# A nanobody against archaeal ribonuclease P protein component 4

A glutamate projects from a helix of archaeal ribonuclease P protein component 4, a negative charge on a target rich in arginine and lysine.

Target sequence: MGRRHVGKRDAKDIARERIETLFGLAEKEALGGSTARAKRYVTLALRLGERHKVRAGHKRTYCPSCYAFFTPPKNLRVRTHNGRVSMTCLECGHIIRYPVKRPRA

Starting nanobody: QLQLVESGGGLVQAGGSMRLSCAASGSLSNYYVGWHRQAPGKQRELVAMIYRDGTSYDDSVKGRFTISRDNTKNTVYLQMNSLKVEDTAVYYCARVDYREPPEMYWGQGTQVTVSS

Here is the predicted structure of the unmutated complex.
């Protein structure tokens, strides 16, 4: 019975909390200038999401190609034209394009 | 709804200084706030960003521009020193959430013209 009734907290809930912590650390290290450490935290968070089948989230805060945590404009070039945003990762050259949500009038 | 209003632009001689202000109708705490500029015929580009106590600058303005924030006034500033003719542009303030989905709130812009 005990093994079928996993402890007080769901393993997925614990994973989600750890993912949030890791992205917070990635942000802190990136703003503090430690690009490599920030990248490691991003990759750890993504692995945790895969392992526990939970959505890691935080998309667009990191490069989907090289996993650098973005600190624009330092490592991310942002251009806007006709309501569209083009973001270029300056660590690896990957380009992300998307429309921007219009705020309510 | 968040409103952003830029001010402080105008005409200045090359080598001069100017300070831009971006007043927000709501909180800028815990958001990325940036200054973008758009020169005639060019795309709008991000030149300075502040998030919490961290700042980042485009190489073209590093050492000349300083972004700062006063959270008690919901205001972000851009101090521009050693201005060059190529700094001539409309400067826009933006509050940006790069999380999912990304949201950007823009001001209407303030013109900066640097004469030689």
């Amino acid at each position: 019975m005990g093994r079928r009734h996993v402890g007080k907290r769901d393993a997925k809930d614990i994973a989600r909390e750890r993912i949030e912590t890791l992205f917070g650390l990635a942000e802190k290290e990136a703003l503090g200038g430690s690009t490599a450490r920030a990248k490691r935290y991003v990759t750890l968070a993504l692995r945790l999401g895969e392992r526990h089948k939970v959505r890691a989230g935080h998309k667009r805060t990191y490069c989907p190609s090289c996993y650098a945590f973005f600190t624009p404009p330092k490592n991310l070039r942002v251009r806007t034209h006709n309501g569209r945003v083009s973001m270029t990762c300056l660590e690896c050259g990957h380009i992300i394009r998307y429309p921007v949500k219009r705020p309510r009038a | 709804q968040l409103q952003l209003v830029e001010s402080g632009g105008g005409l200045v001689q090359a080598g001069g200084s100017m300070r831009l202000s971006c007043a927000a109708s709501g909180s800028l705490s815990n958001y990325y706030v940036g200054w973008h500029r758009q020169a005639p015929g060019k795309q709008r580009e991000l030149v300075a960003m502040i998030y919490r106590d961290g700042t980042s600058y485009d190489d073209s303005v590093k050492g000349r521009f300083t972004i700062s924030r006063d959270n008690t006034k919901n205001t972000v500033y851009l101090q521009m020193n050693s201005l060059k003719v190529e700094d001539t542009a409309v400067y826009y303030c933006a509050r940006v959430d790069y999380r999912e989905p990304p949201e950007m709130y823009w001001g209407q812009g303030t013109q900066v013209t640097v004469s030689s």

Every structure and binding outcome here is computed, not measured. Numbering runs sequentially along each chain. Each step edits the parent sequence, meaning the best binder so far.

## The CDR2 and CDR3 loops

Step 1. If we swap in Tyr51Asn + Ser56Phe, does the binder hold the target any differently?

Prediction: Yes, it holds less well. Neither the start nor this CDR2 variant can be placed reliably on the target, so contacts cannot explain why.

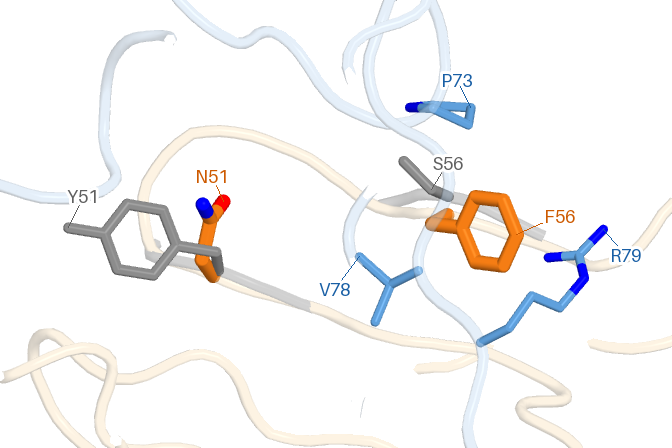
Tyr51Asn + Ser56Phe near target Pro73, Val78 and Arg79, with the old binder laid onto the new pose (old side chains gray, new orange, target blue). Dashes in these pictures mark polar contacts in a single prediction; the text follows the consensus of the predictions, so the two can differ.

Step 2. With Tyr98Met + Glu100Asp, is binding increased, decreased or unchanged?

Prediction: Decreased. CDR3 loses an aromatic ring and has an acidic side chain shortened, again with no dependable pose to interpret.

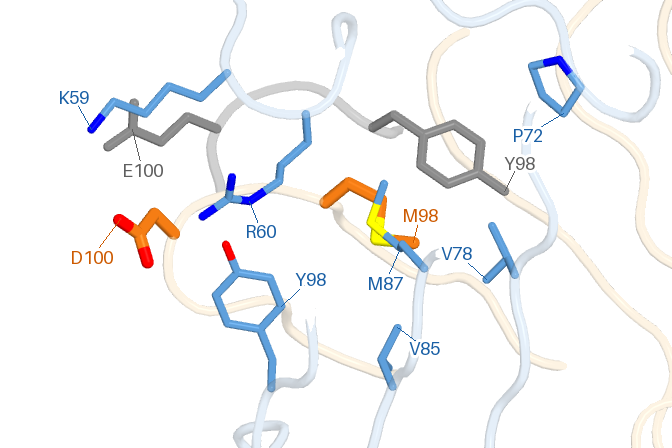
Tyr98Met + Glu100Asp near target Lys59, Arg60 and Val85.

Step 3. True or false: would Asp53His + Tyr57Phe boost affinity?

Prediction: True, and this becomes the parent sequence. The binder now has a defined pose. In CDR2, His53 rests against target Gly24 and Glu27, with a backbone hydrogen bond to Glu27, while Phe57 only grazes target Pro73 and Lys74. Removing a negative charge beside Glu27 plausibly helps, though this step cannot separate the edits.

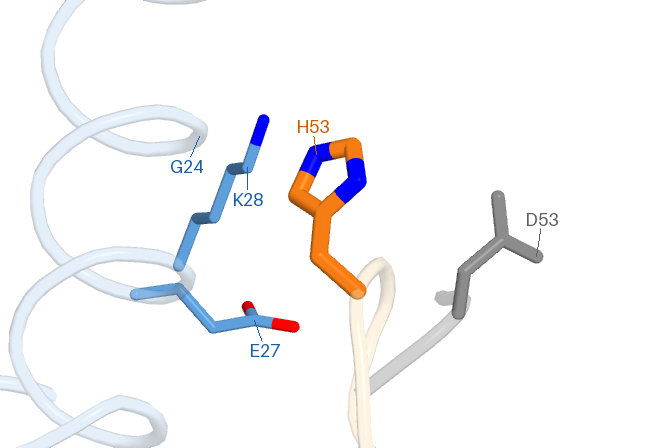
Asp53His near target Gly24, Glu27 and Lys28, with the old binder laid onto the new pose.

Step 4. Does Glu103Trp raise, lower or preserve binding?

Prediction: It raises binding, and the edit is carried forward. In CDR3, Glu103 brushes target Lys101, whereas Trp103 finds no lasting partner. The benefit may be indirect: binder Tyr32 now packs against target Glu27, and binder Arg99 forms a salt bridge with target Glu20.

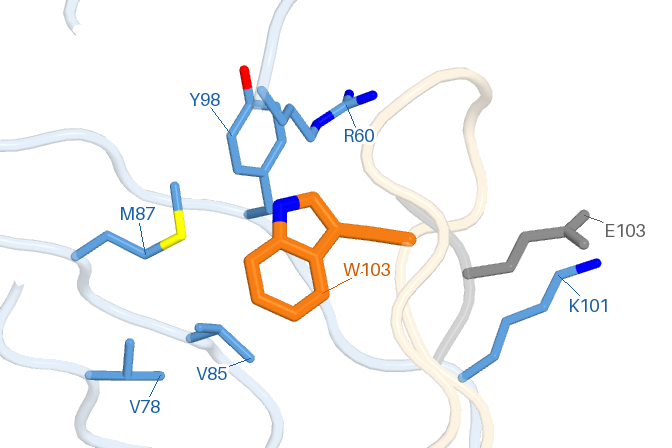
Glu103Trp near target Val85, Met87 and Lys101.

## CDR1 and the flanks of CDR2

Step 5. Does Tyr32Val cost us anything in binding?

Prediction: Yes, a great deal. Tyr32 in CDR1 both packs against and hydrogen-bonds to target Glu27. Valine lacks the reach and the hydroxyl, which may be why the variant has no reliable pose.

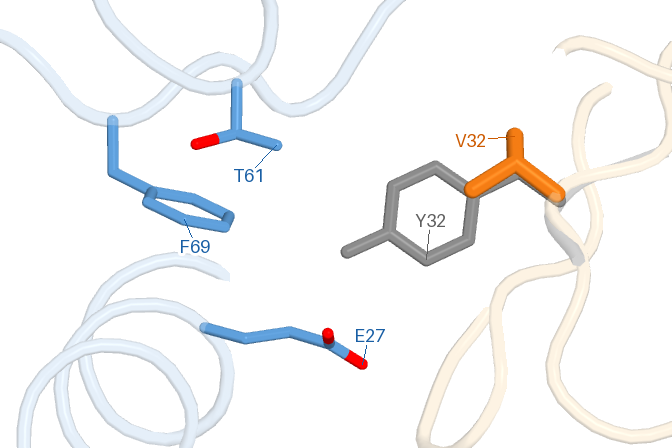
Tyr32Val laid onto the earlier pose, near target Glu27, Thr61 and Phe69.

Step 6. If we swap in Met49Ala + Trp103Glu, does the hold change?

Prediction: Not really, and the parent sequence stays. Met49 packs against target Pro72, which alanine only skims, while Glu103 leans on target Lys101. Binder Ser56 gains a hydrogen bond to the target's Lys74 backbone, but binder Tyr51, Tyr98 and Arg99 lose interactions with target Glu27, Arg60 and Glu20, respectively. The contacts do not readily explain the level result.

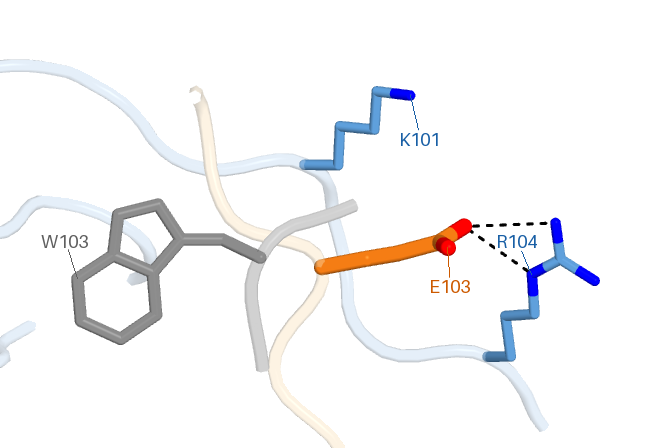
Trp103Glu near target Lys101 and Arg104, with the old binder laid onto the new pose.

Step 7. With Asp58Phe, is binding increased, decreased or unchanged?

Prediction: Decreased. Both side chains meet target Pro73 from CDR2, and binder Tyr105 even gains packing against target Pro103, so the contacts leave the decline unexplained.

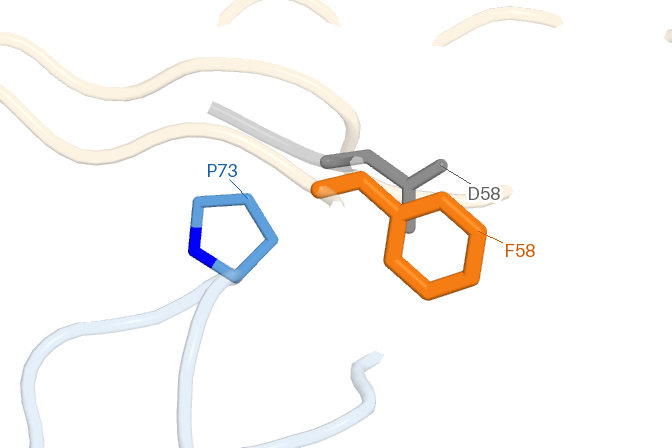
Asp58Phe beside target Pro73.

## Around the target's Arg60 loop

Step 8. True or false: would Gly54Leu + Tyr98Phe boost affinity?

Prediction: False; affinity falls sharply. In the parent sequence, Gly54 lightly touches target Leu31, while Tyr98 packs against target Arg60 and Thr61 and shares a backbone-to-backbone hydrogen bond with Arg60. The variant's pose is uncertain. Leucine may crowd CDR2, or the tyrosine hydroxyl may matter.

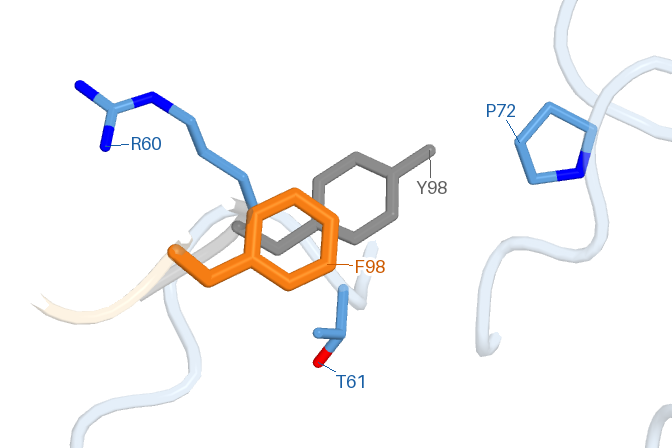
Tyr98Phe laid onto the earlier pose, near target Arg60, Thr61 and Pro72.

Step 9. Does Ser56Phe + Tyr98Trp raise, lower or preserve binding?

Prediction: It lowers binding greatly, leaving no dependable pose. Phenylalanine cannot reproduce Ser56's hydrogen bond to the target's Thr71 backbone, and tryptophan may be too bulky against target Arg60 and Thr61. Either edit could be responsible.

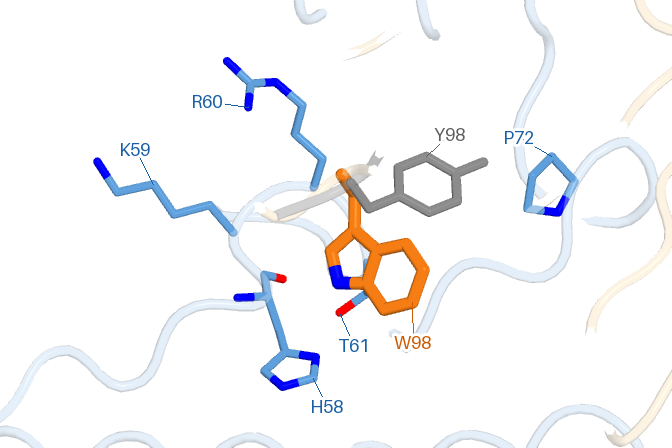
Tyr98Trp laid onto the earlier pose, near target His58, Arg60 and Thr61.

Step 10. Does Arg99Gln cost us anything?

Prediction: Yes, binding weakens. The salt bridge from CDR3 to target Glu20 gives way to a faint touch on target His58. Binder Tyr98 also loses its backbone bond to target Arg60, although binder Tyr51 gains packing against target Pro72. The lost charge pairing is a likely cause.

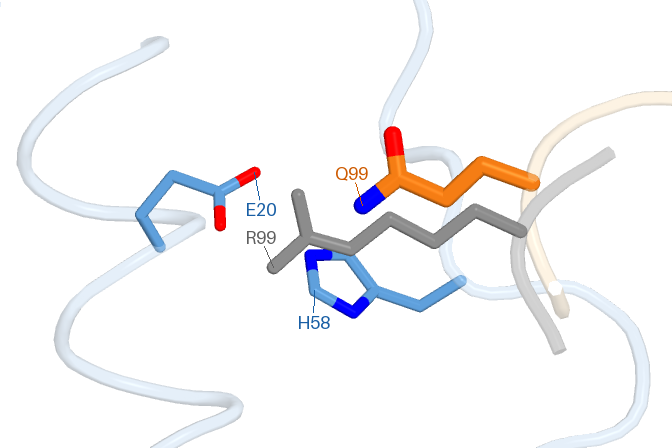
Arg99Gln near target Glu20 and His58.

Step 11. If we swap in Glu100Asp + Trp103Arg, does the binder hold on differently?

Prediction: Yes, its hold loosens. Glu100 only grazes target Arg60, whereas Asp100 forms a salt bridge with target Arg55. Neither residue at binder position 103 keeps a steady contact. Binder Tyr98 loses its backbone bond to Arg60, which may help outweigh the new bridge.

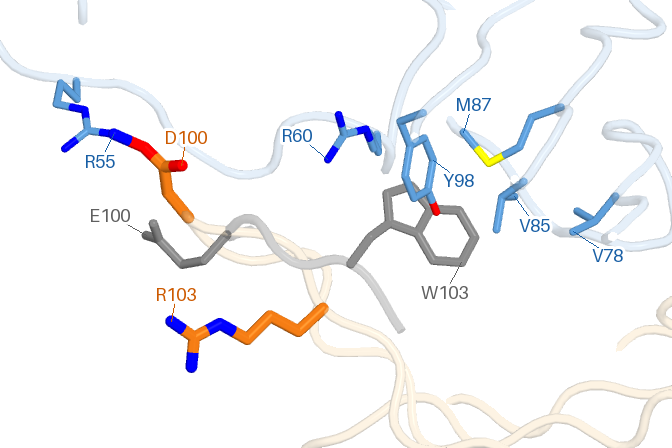
Glu100Asp + Trp103Arg near target Arg55, Arg60 and Val85.

## CDR2 and the target's Glu27 helix

Step 12. With Tyr51Leu, is binding increased, decreased or unchanged?

Prediction: Increased, and Leu51 joins the parent sequence. Leucine keeps tyrosine's packing against target Glu27 and Thr71, but gives up target Leu31 and a hydrogen bond to the Pro72 backbone. Binder Tyr32 also stops packing against Glu27. In exchange, binder His53 gains packing against target Gly24, and binder Ser56 settles against Thr71 and bonds to the Pro72 backbone. The smaller side chain seems to let its neighbours fit more closely.

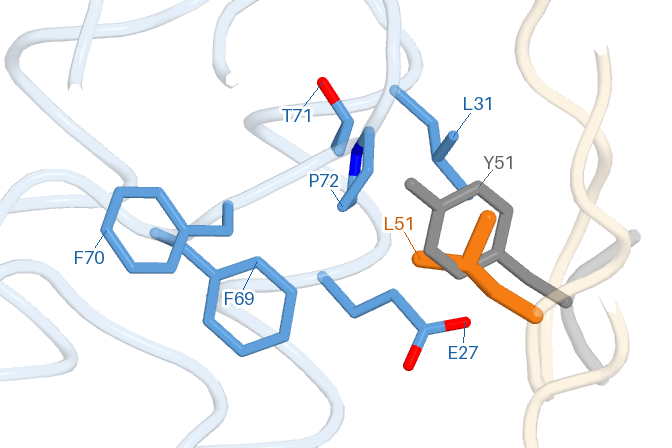
Tyr51Leu near target Glu27, Leu31, Thr71 and Pro72.

Step 13. True or false: would Leu51Tyr + His53Asp boost affinity?

Prediction: False; affinity drops steeply. Tyr51 hydrogen-bonds to target Glu27 and packs against it and Leu31, but Asp53 retains none of histidine's contacts with target Gly24, Glu27 and Lys28. Binder Arg52 and Ser56 lose hydrogen bonds to target Glu27 and Pro72, respectively. The drop exceeds the gain in step 12, suggesting that aspartate does harm of its own, perhaps by repelling Glu27.

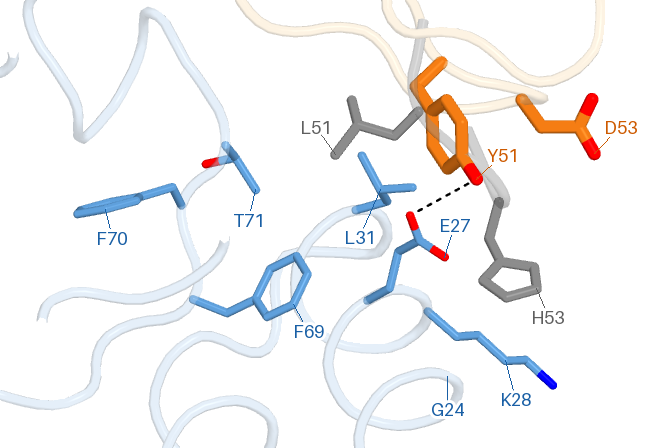
Leu51Tyr + His53Asp near target Gly24, Glu27, Lys28 and Leu31.

Step 14. Does Leu51Ile raise, lower or preserve binding?

Prediction: It lowers binding by a wide margin. Isoleucine still meets target Glu27 but trades Thr71 for Leu31. Binder Tyr32 loses its hydrogen bond to Glu27, and binder His53 and Asp58 lose packing against target Gly24 and Pro73, respectively. Branching nearer the backbone may shift how CDR2 sits.

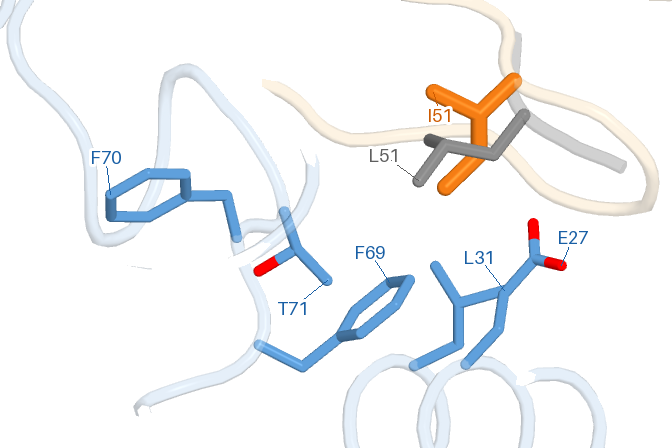
Leu51Ile near target Glu27, Leu31 and Thr71.

Step 15. Does Gly54Tyr + Asp97Asn cost us anything?

Prediction: Yes, much binding is lost. Tyr54 packs against target Leu31, which glycine only brushes, but binder Arg52 and His53 lose their backbone bonds to target Glu27, and His53 no longer packs against target Gly24. Binder position 97 has no steady contact either way. CDR2 may need glycine's flexibility, though an effect of Asp97Asn cannot be excluded.

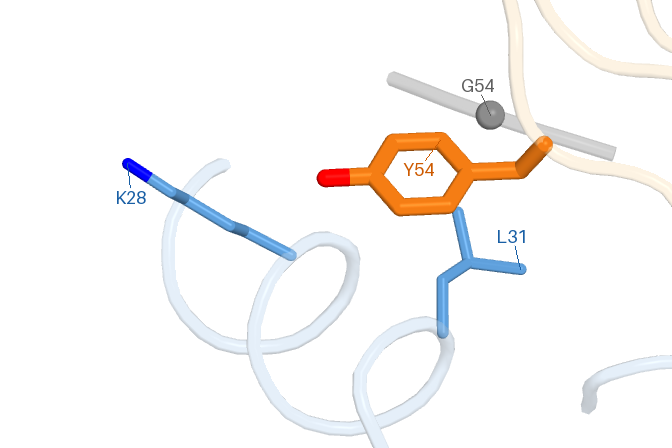
Gly54Tyr near target Lys28 and Leu31.

Step 16. If we swap in Arg52Asn, does the hold change?

Prediction: Not really, so the parent sequence keeps Arg52. Both residues bond to target Glu27 through their backbone, which probably explains the tolerance.

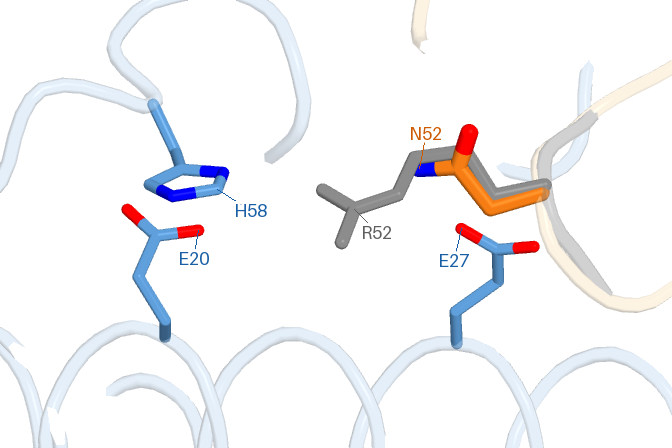
Arg52Asn near target Glu20, Glu27 and His58.

## The whole interface

The best design comes from step 12 and carries Tyr51Leu + Asp53His + Tyr57Phe + Glu103Trp. It is predicted to bind far better than the start, with a confidently modelled interface.

Final sequence: QLQLVESGGGLVQAGGSMRLSCAASGSLSNYYVGWHRQAPGKQRELVAMILRHGTSFDDSVKGRFTISRDNTKNTVYLQMNSLKVEDTAVYYCARVDYREPPWMYWGQGTQVTVSS

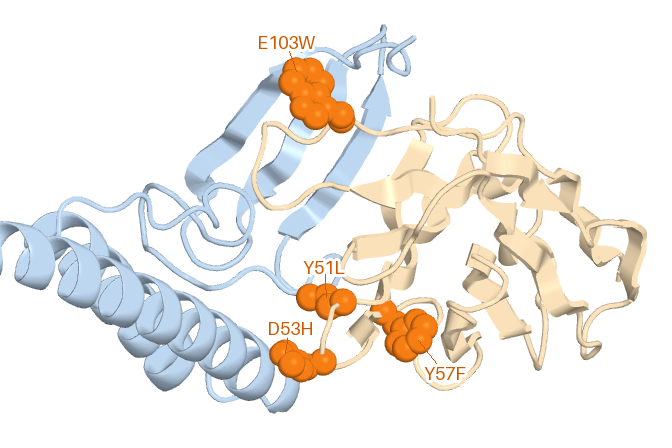
The final complex, with the target pale blue, the binder pale orange and side chains that differ from the start as orange spheres.

## What this target wants

The predictions favor a binder that surrounds target Glu27, with tyrosine at 32, leucine at 51, histidine at 53 and backbone hydrogen bonds from 52 and 53. They also favor arginine at 99, opposite target Glu20. Binder Gly54, Ser56 and Tyr98 appear worth keeping, although each is edited only alongside another position. Tryptophan at 103 helps as a single edit, despite lacking a steady contact.

The unedited framework carries further modelled contacts. Binder Arg44 and Leu46 pair backbones with target Thr80 and Val78, and binder Glu45 forms a salt bridge with target Arg79.

The predictions argue against isoleucine at binder position 51, aspartate at 53, valine at 32, phenylalanine at 58 and glutamine at 99, and more tentatively against bulky residues at 54 and 56. They favor preserving the hydrogen bonds to target Glu27 over adding packing nearby.